# Tuning a nanobody against a Nocardioides LysR family regulator

The target was a LysR family transcriptional regulator from Nocardioides, possibly just one domain of it: MTPPLTGARLSVSLAEIAAFIALVEHGGFTVAARELHLSQPGFSGRISRLERALGVRLVDRGVRRLTLTAEGRAFLPRARQIIESYAAGASVANG

The starting binder was a 123-residue nanobody: QVQLVESGGGLVQAGGSLRLSCAASGATDRMKNITWFRQAPGKEREFVAAVVISSGSTTYLPSVKGRFTISRDNAKNTVYLQMSSLKPEDTAVYYCGGAWTDPNDPFTFDYYWGQGTQVTVSS

Numbering runs sequentially along each chain, with no antibody scheme applied. All structures and binding outcomes here are predictions, with no experiments behind them.

The site had two parts. The binder's CDR3 ran along the target's Arg64 to Leu68, pairing backbone to backbone and reaching Val24, Gly27, Arg73 and Leu76. Its CDR1, CDR2 and framework residues Phe37 and Phe47 met the target's helical surface at His26, Thr30, Val31, Arg34 and Glu35.

## 1. Asp110Trp

Grafting Asp110Trp onto the starting nanobody improved its predicted grip. This CDR3 aspartate had formed a salt bridge with the target's Arg65, and tryptophan packed against that arginine instead. The binder's Asp102 and Thr108 also lost their contacts with Arg65. An aromatic face can lie well against arginine, which may have outweighed the lost charge pairs. This became the best design so far.

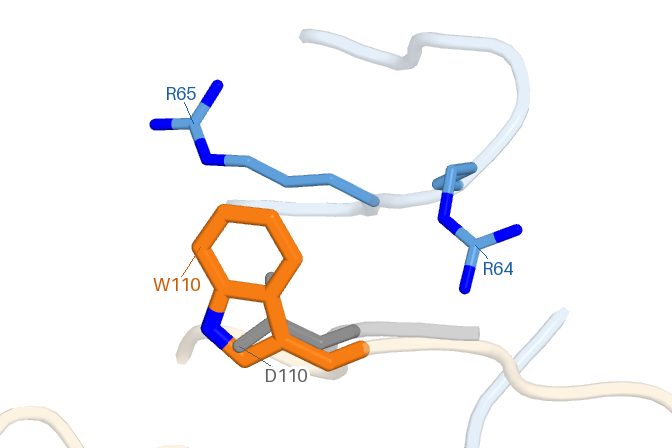
Asp110Trp near Arg64 and Arg65, with the old side chain gray, the new one orange and target residues blue. These views use one predicted model apiece and draw its polar contacts as dashes; the text counts only contacts that most of the models share.

## 2. Phe107Tyr

For the Phe107Tyr candidate, expected binding was on par with the best design so far. Both rings at this CDR3 position rested against the target's Leu68, Arg73 and Leu76, and the backbone hydrogen bonds to Thr67 and Leu68 persisted. The added hydroxyl found no partner, and phenylalanine stayed.

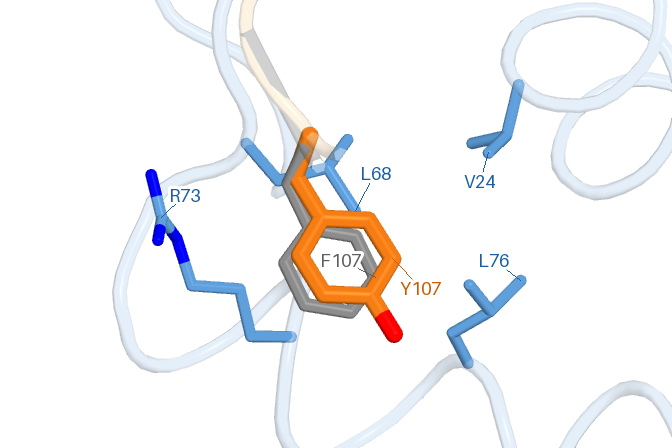
Phe107Tyr with the target's Val24, Leu68, Arg73 and Leu76.

## 3. Thr108Asp

With Thr108Asp in CDR3, predicted binding dropped sharply. Threonine had both hydrogen-bonded to and packed against the target's Thr67, whereas the candidate could not be placed reliably. Despite the arginines nearby, a carboxylate was apparently a poor replacement for threonine's hydroxyl and methyl. It was discarded.

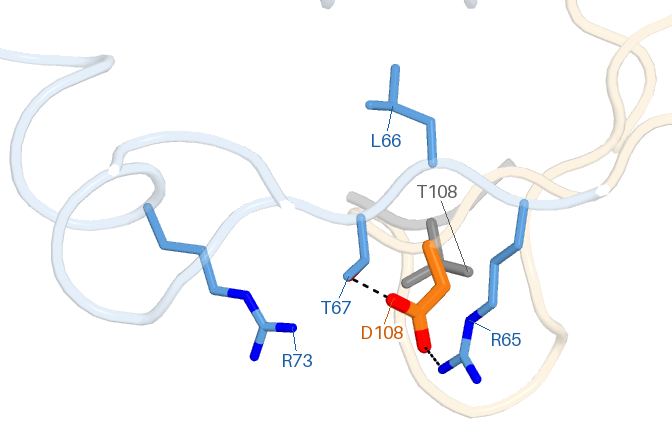
Thr108Asp beside the target's Arg65, Leu66, Thr67 and Arg73.

## 4. Phe109Val

As for Phe109Val, it was modelled to bind much like the best design so far. The smaller CDR3 side chain no longer reached the target's Val24, but still touched Gly27 and Leu66 and kept the backbone pairing with Leu66. The binder's Lys32 also gained contact with Gly27. A compact hydrophobic group seemed adequate here, but with no gain, phenylalanine remained.

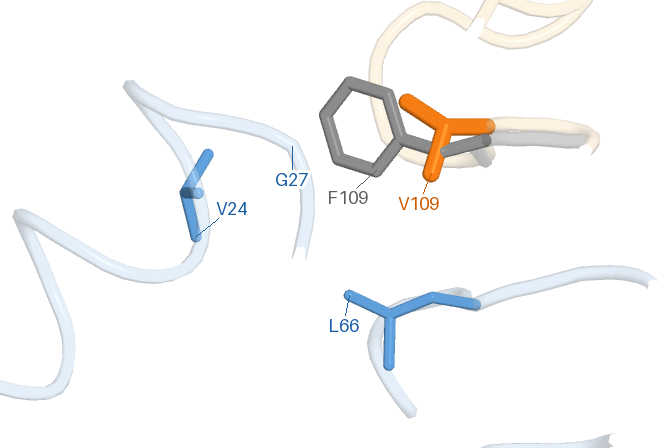
Phe109Val among the target's Val24, Gly27 and Leu66.

## 5. Asp105Pro

Introducing Asp105Pro greatly loosened the predicted grip, so it was dropped. The CDR3 aspartate had made a salt bridge to the target's Arg73, and no dependable pose emerged without it. Proline both removes the charge and restricts the backbone, so either could have been responsible.

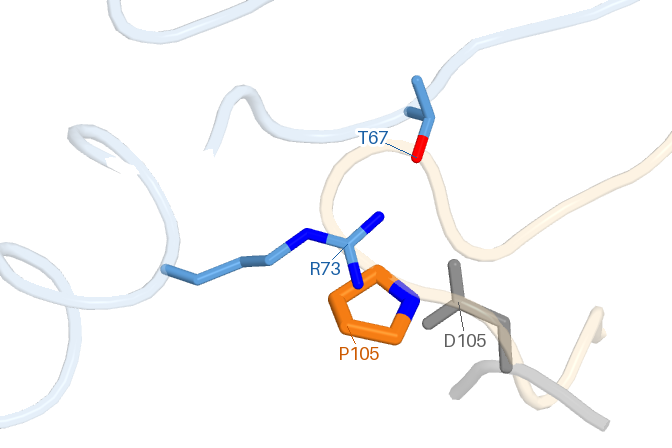
Asp105Pro, overlaid on the earlier pose, near the target's Thr67 and Arg73.

## 6. Thr108Gln

The Thr108Gln candidate was expected to bind more weakly than the best design so far. Glutamine still leaned on the target's Thr67 but lost threonine's hydrogen bond to it. The longer side chain probably carried its polar group too far out, and threonine was retained.

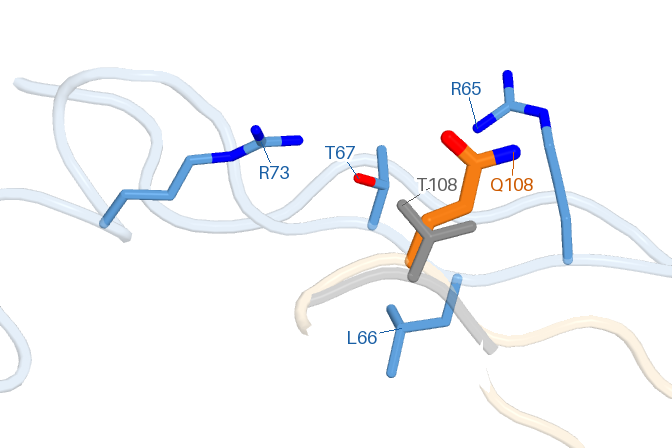
Thr108Gln alongside the target's Arg65, Leu66, Thr67 and Arg73.

## 7. Phe109Trp

When Phe109Trp was made, computed binding went up. Tryptophan kept phenylalanine's contacts with the target's Val24, Gly27 and Leu66, including the backbone pairing, and also reached Leu68. The binder's Phe107 now touched Val24, although its Ser57 lost a hydrogen bond to Glu35. Fuller coverage of this hydrophobic patch plausibly explained the gain, and the candidate became the best design so far.

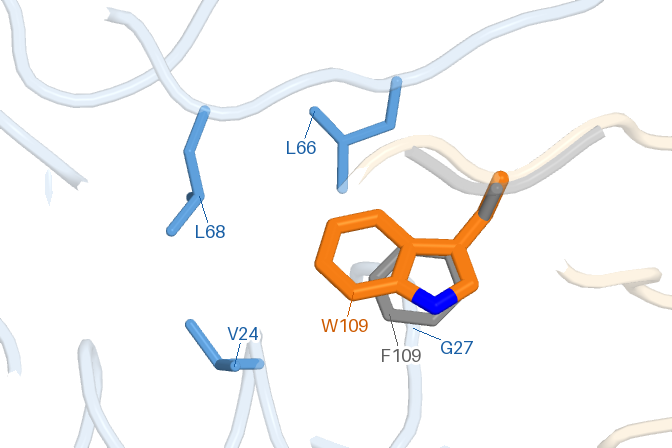
Phe109Trp with the target's Val24, Gly27, Leu66 and Leu68.

## 8. Phe107Glu, Tyr111Phe and Tyr112Thr

Combining Phe107Glu, Tyr111Phe and Tyr112Thr in CDR3 gave far looser predicted binding, with no trustworthy pose. Phe107 had sat against the target's Val24, Leu68, Arg73 and Leu76. Tyr111 had hydrogen-bonded to the Gly27 backbone and lain along Arg64 to Leu66, while Tyr112 only grazed Arg64. Placing a charge among hydrophobic side chains was a likely cost, but the three effects could not be separated. None was kept.

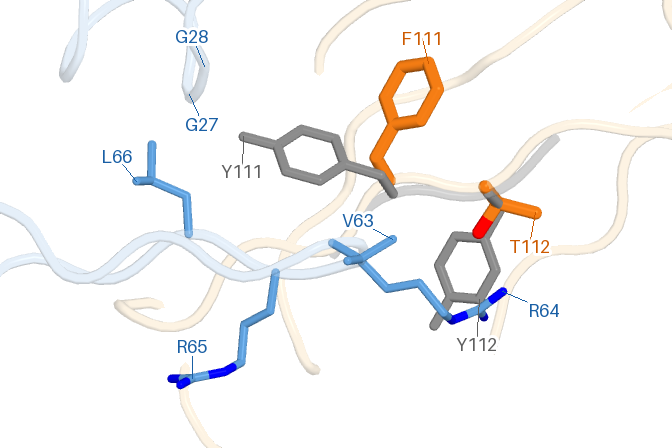
Tyr111Phe and Tyr112Thr, overlaid on the earlier pose, near the target's Gly27, Gly28 and Val63 to Leu66.

## 9. Trp109Phe, Trp110Tyr and Tyr111Asp

Grafting Trp109Phe, Trp110Tyr and Tyr111Asp onto the best design so far badly weakened its predicted hold. These three rings had covered the target's Val24, Gly27, Arg64 to Leu66 and Leu68, and the candidate had no convincing placement. Phenylalanine had previously been workable at 109, so suspicion fell more on the other substitutions or on the combination. All were set aside.

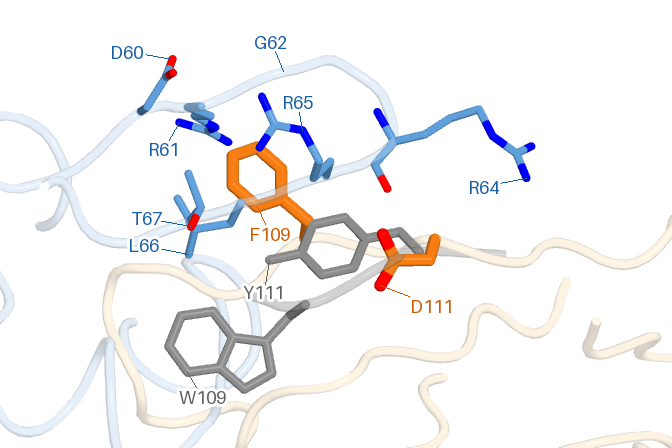
Trp109Phe and Tyr111Asp, overlaid on the earlier pose, near the target's Asp60 to Gly62 and Arg64 to Thr67.

## 10. Thr108Pro

For Thr108Pro, expected binding was far weaker, and the complex could not be modelled with confidence. Threonine had touched the target's Arg65 and Thr67, hydrogen-bonding to the latter. Proline lacks that hydroxyl and may also have distorted the backbone pairing made by binder residues 107 and 109. Threonine stayed.

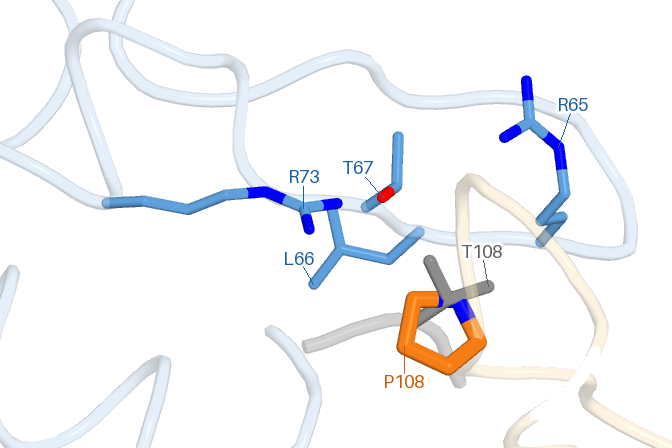
Thr108Pro, overlaid on the earlier pose, by the target's Arg65, Leu66, Thr67 and Arg73.

## 11. Phe107Tyr

When Phe107Tyr was retried, now with Trp109 present, predicted binding stayed put. Tyrosine reproduced phenylalanine's packing against the target's Val24, Leu68, Arg73 and Leu76, along with its backbone bonds. The binder's Ser57 regained its hydrogen bond to Glu35 without evident benefit, and the best design so far was unchanged.

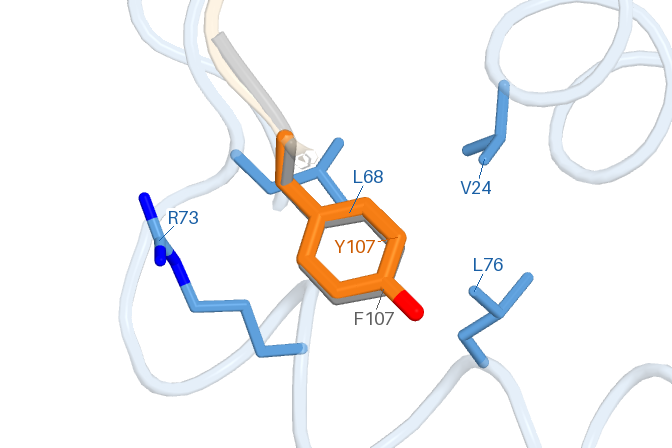
Phe107Tyr against the target's Val24, Leu68, Arg73 and Leu76.

## 12. Thr59His, Phe107Tyr and Trp110His

The candidate with Thr59His, Phe107Tyr and Trp110His was predicted to bind more tightly and became the best design so far. In CDR2, Thr59 had only touched the target's Glu35, whereas histidine hydrogen-bonded to it and also packed against Arg34. Tyr107 preserved the previous contacts, and His110 lay against Arg65 as tryptophan had.

Phe107Tyr had been neutral alone, which pointed toward the histidines. His59 had the visible new interactions, but neither histidine was introduced separately, so the credit remained uncertain.

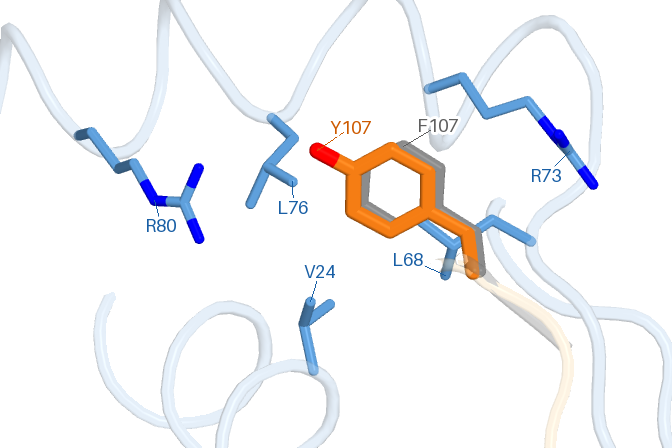
Phe107Tyr with the target's Val24, Leu68, Arg73, Leu76 and Arg80.

## 13. Trp109Tyr

Adding Trp109Tyr left the predicted grip much looser, and it was rejected. Tyrosine kept the target's Gly27 and Leu66 but traded packing against Val24 and Leu68 for a hydrogen bond to the Val24 backbone. The binder's Tyr107 also lost touch with Val24, and its Lys32 with His26. Valine had managed with similarly limited packing, so the trouble may have been fitting a hydroxyl into this hydrophobic patch.

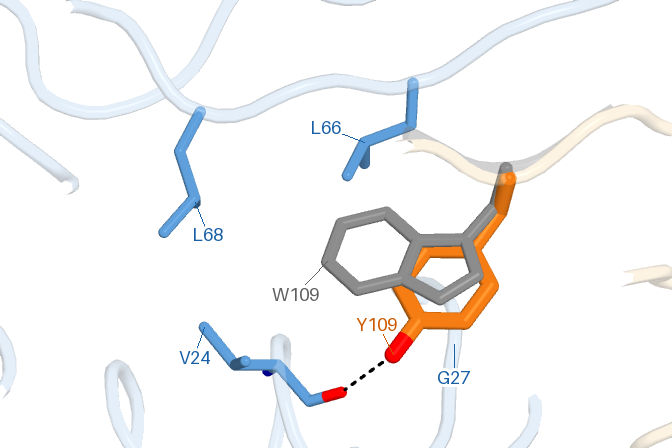
Trp109Tyr among the target's Val24, Gly27, Leu66 and Leu68.

## 14. Asn33Leu

For Asn33Leu, expected binding fell far below that of the best design so far. This CDR1 asparagine had hydrogen-bonded to the backbone of the target's His26 and rested against Val31. Leucine is similar in size, but its side chain cannot hydrogen-bond, which may be why no reliable pose was found. Asparagine was kept.

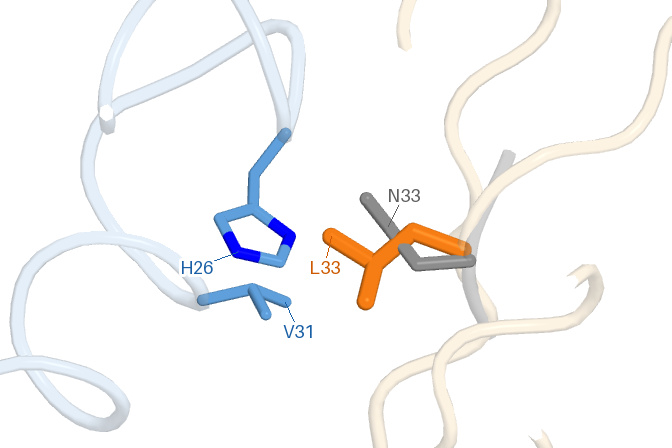
Asn33Leu, overlaid on the earlier pose, near the target's His26 and Val31.

## 15. His59Asn

With His59Asn, computed binding went down steeply. Asparagine still touched the target's Arg34 but lost both the packing and the hydrogen bond to Glu35. The pose shifted, and the binder's Lys32 came away from His26. Since threonine had also touched Glu35, losing that residue altogether may have unsettled this side of the interface. Histidine remained.

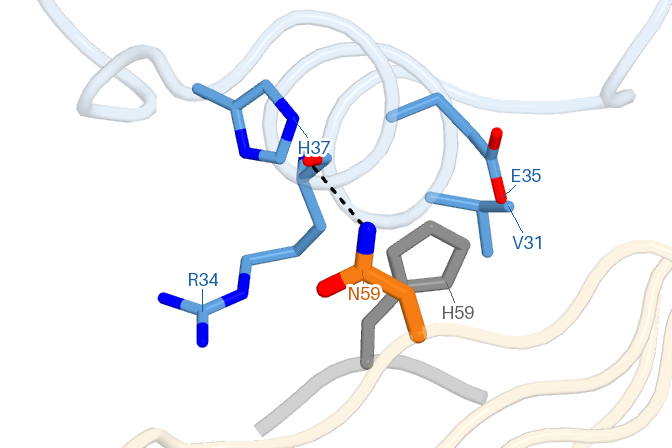
His59Asn by the target's Val31, Arg34, Glu35 and His37.

## 16. Tyr107Ser

As for Tyr107Ser, it was predicted to bind far more loosely and yielded no credible pose. The ring had spanned the target's Val24, Leu68, Arg73 and Leu76, a surface too broad for serine to cover. With phenylalanine and tyrosine interchangeable, the ring appeared to be what mattered. The substitution was dropped.

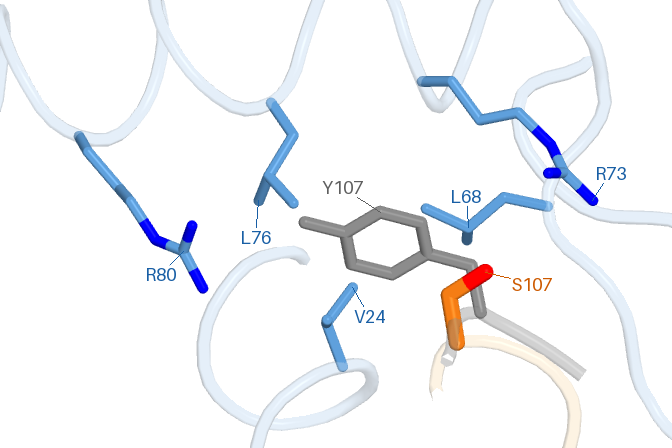
Tyr107Ser, overlaid on the earlier pose, with the target's Val24, Leu68, Arg73, Leu76 and Arg80.

## 17. Thr108Asn, Trp109Leu and His110Tyr

Grafting on Thr108Asn, Trp109Leu and His110Tyr greatly reduced the predicted grip. Asn108 touched the target's Thr67 without hydrogen-bonding, Leu109 fell short of Val24 and Leu68, and Tyr110 retained the packing against Arg65. The binder's Lys32 lost its contacts with Glu25 and His26, and the hydrogen bond to Gly27 from Tyr111 gave way to one from Asn33. Several losses may have added up, and none of the substitutions was carried forward.

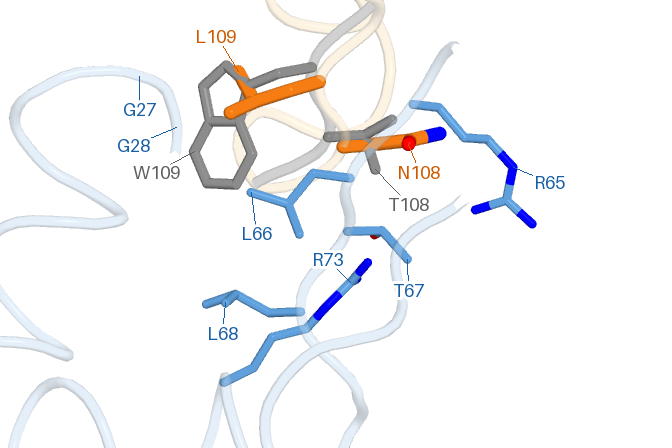
Trp109Leu and Thr108Asn near the target's Gly27, Gly28, Arg65 to Leu68 and Arg73.

## 18. Tyr111Met

For Tyr111Met, expected binding roughly matched the best design so far. Methionine kept the backbone pairing and packing with the target's Arg64, but gave up the hydrogen bond to Gly27 and the packing against Arg65 and Leu66. The contacts did not explain why this cost so little. Tyrosine stayed.

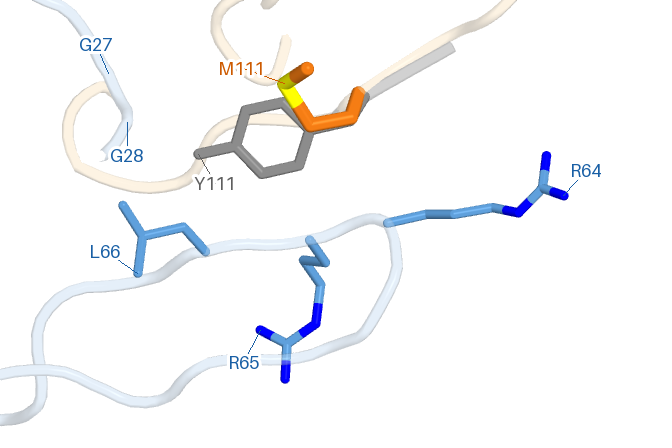
Tyr111Met beside the target's Gly27, Gly28 and Arg64 to Leu66.

## The final design and what the predictions favor

The overall best was candidate 12, which differed from the start by Thr59His, Phe107Tyr, Phe109Trp and Asp110His. Its interface was modelled with confidence, and its predicted binding was far stronger than the starting nanobody's.

Final sequence: QVQLVESGGGLVQAGGSLRLSCAASGATDRMKNITWFRQAPGKEREFVAAVVISSGSTHYLPSVKGRFTISRDNAKNTVYLQMSSLKPEDTAVYYCGGAWTDPNDPYTWHYYWGQGTQVTVSS

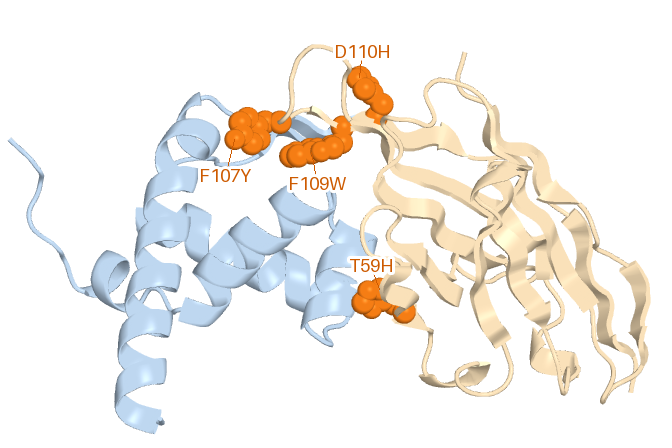
The final complex, with the target pale blue, the binder pale orange and side chains differing from the start as orange spheres.

The predictions favored a CDR3 paired with the backbone of the target's Arg64, Leu66 and Leu68, with side chains covering the adjacent hydrophobic patch. Binder position 107 needed a ring, either phenylalanine or tyrosine. Position 109 did best with tryptophan, and valine matched phenylalanine there. Between them, Thr108 and its hydrogen bond to the target's Thr67 beat every replacement tried. At 110, tryptophan against Arg65 did better than aspartate, and histidine served in the final design, while 111 accepted tyrosine or methionine.

Around that core, the models favored the binder's Asp105 facing Arg73, Asn33 bonding to the His26 backbone and His59 reaching Glu35. They argued against proline at 105 or 108, aspartate or glutamine at 108, serine at 107, tyrosine at 109, leucine at 33 and asparagine at 59. Although the site was rich in arginine, no candidate that added an acidic residue improved predicted binding.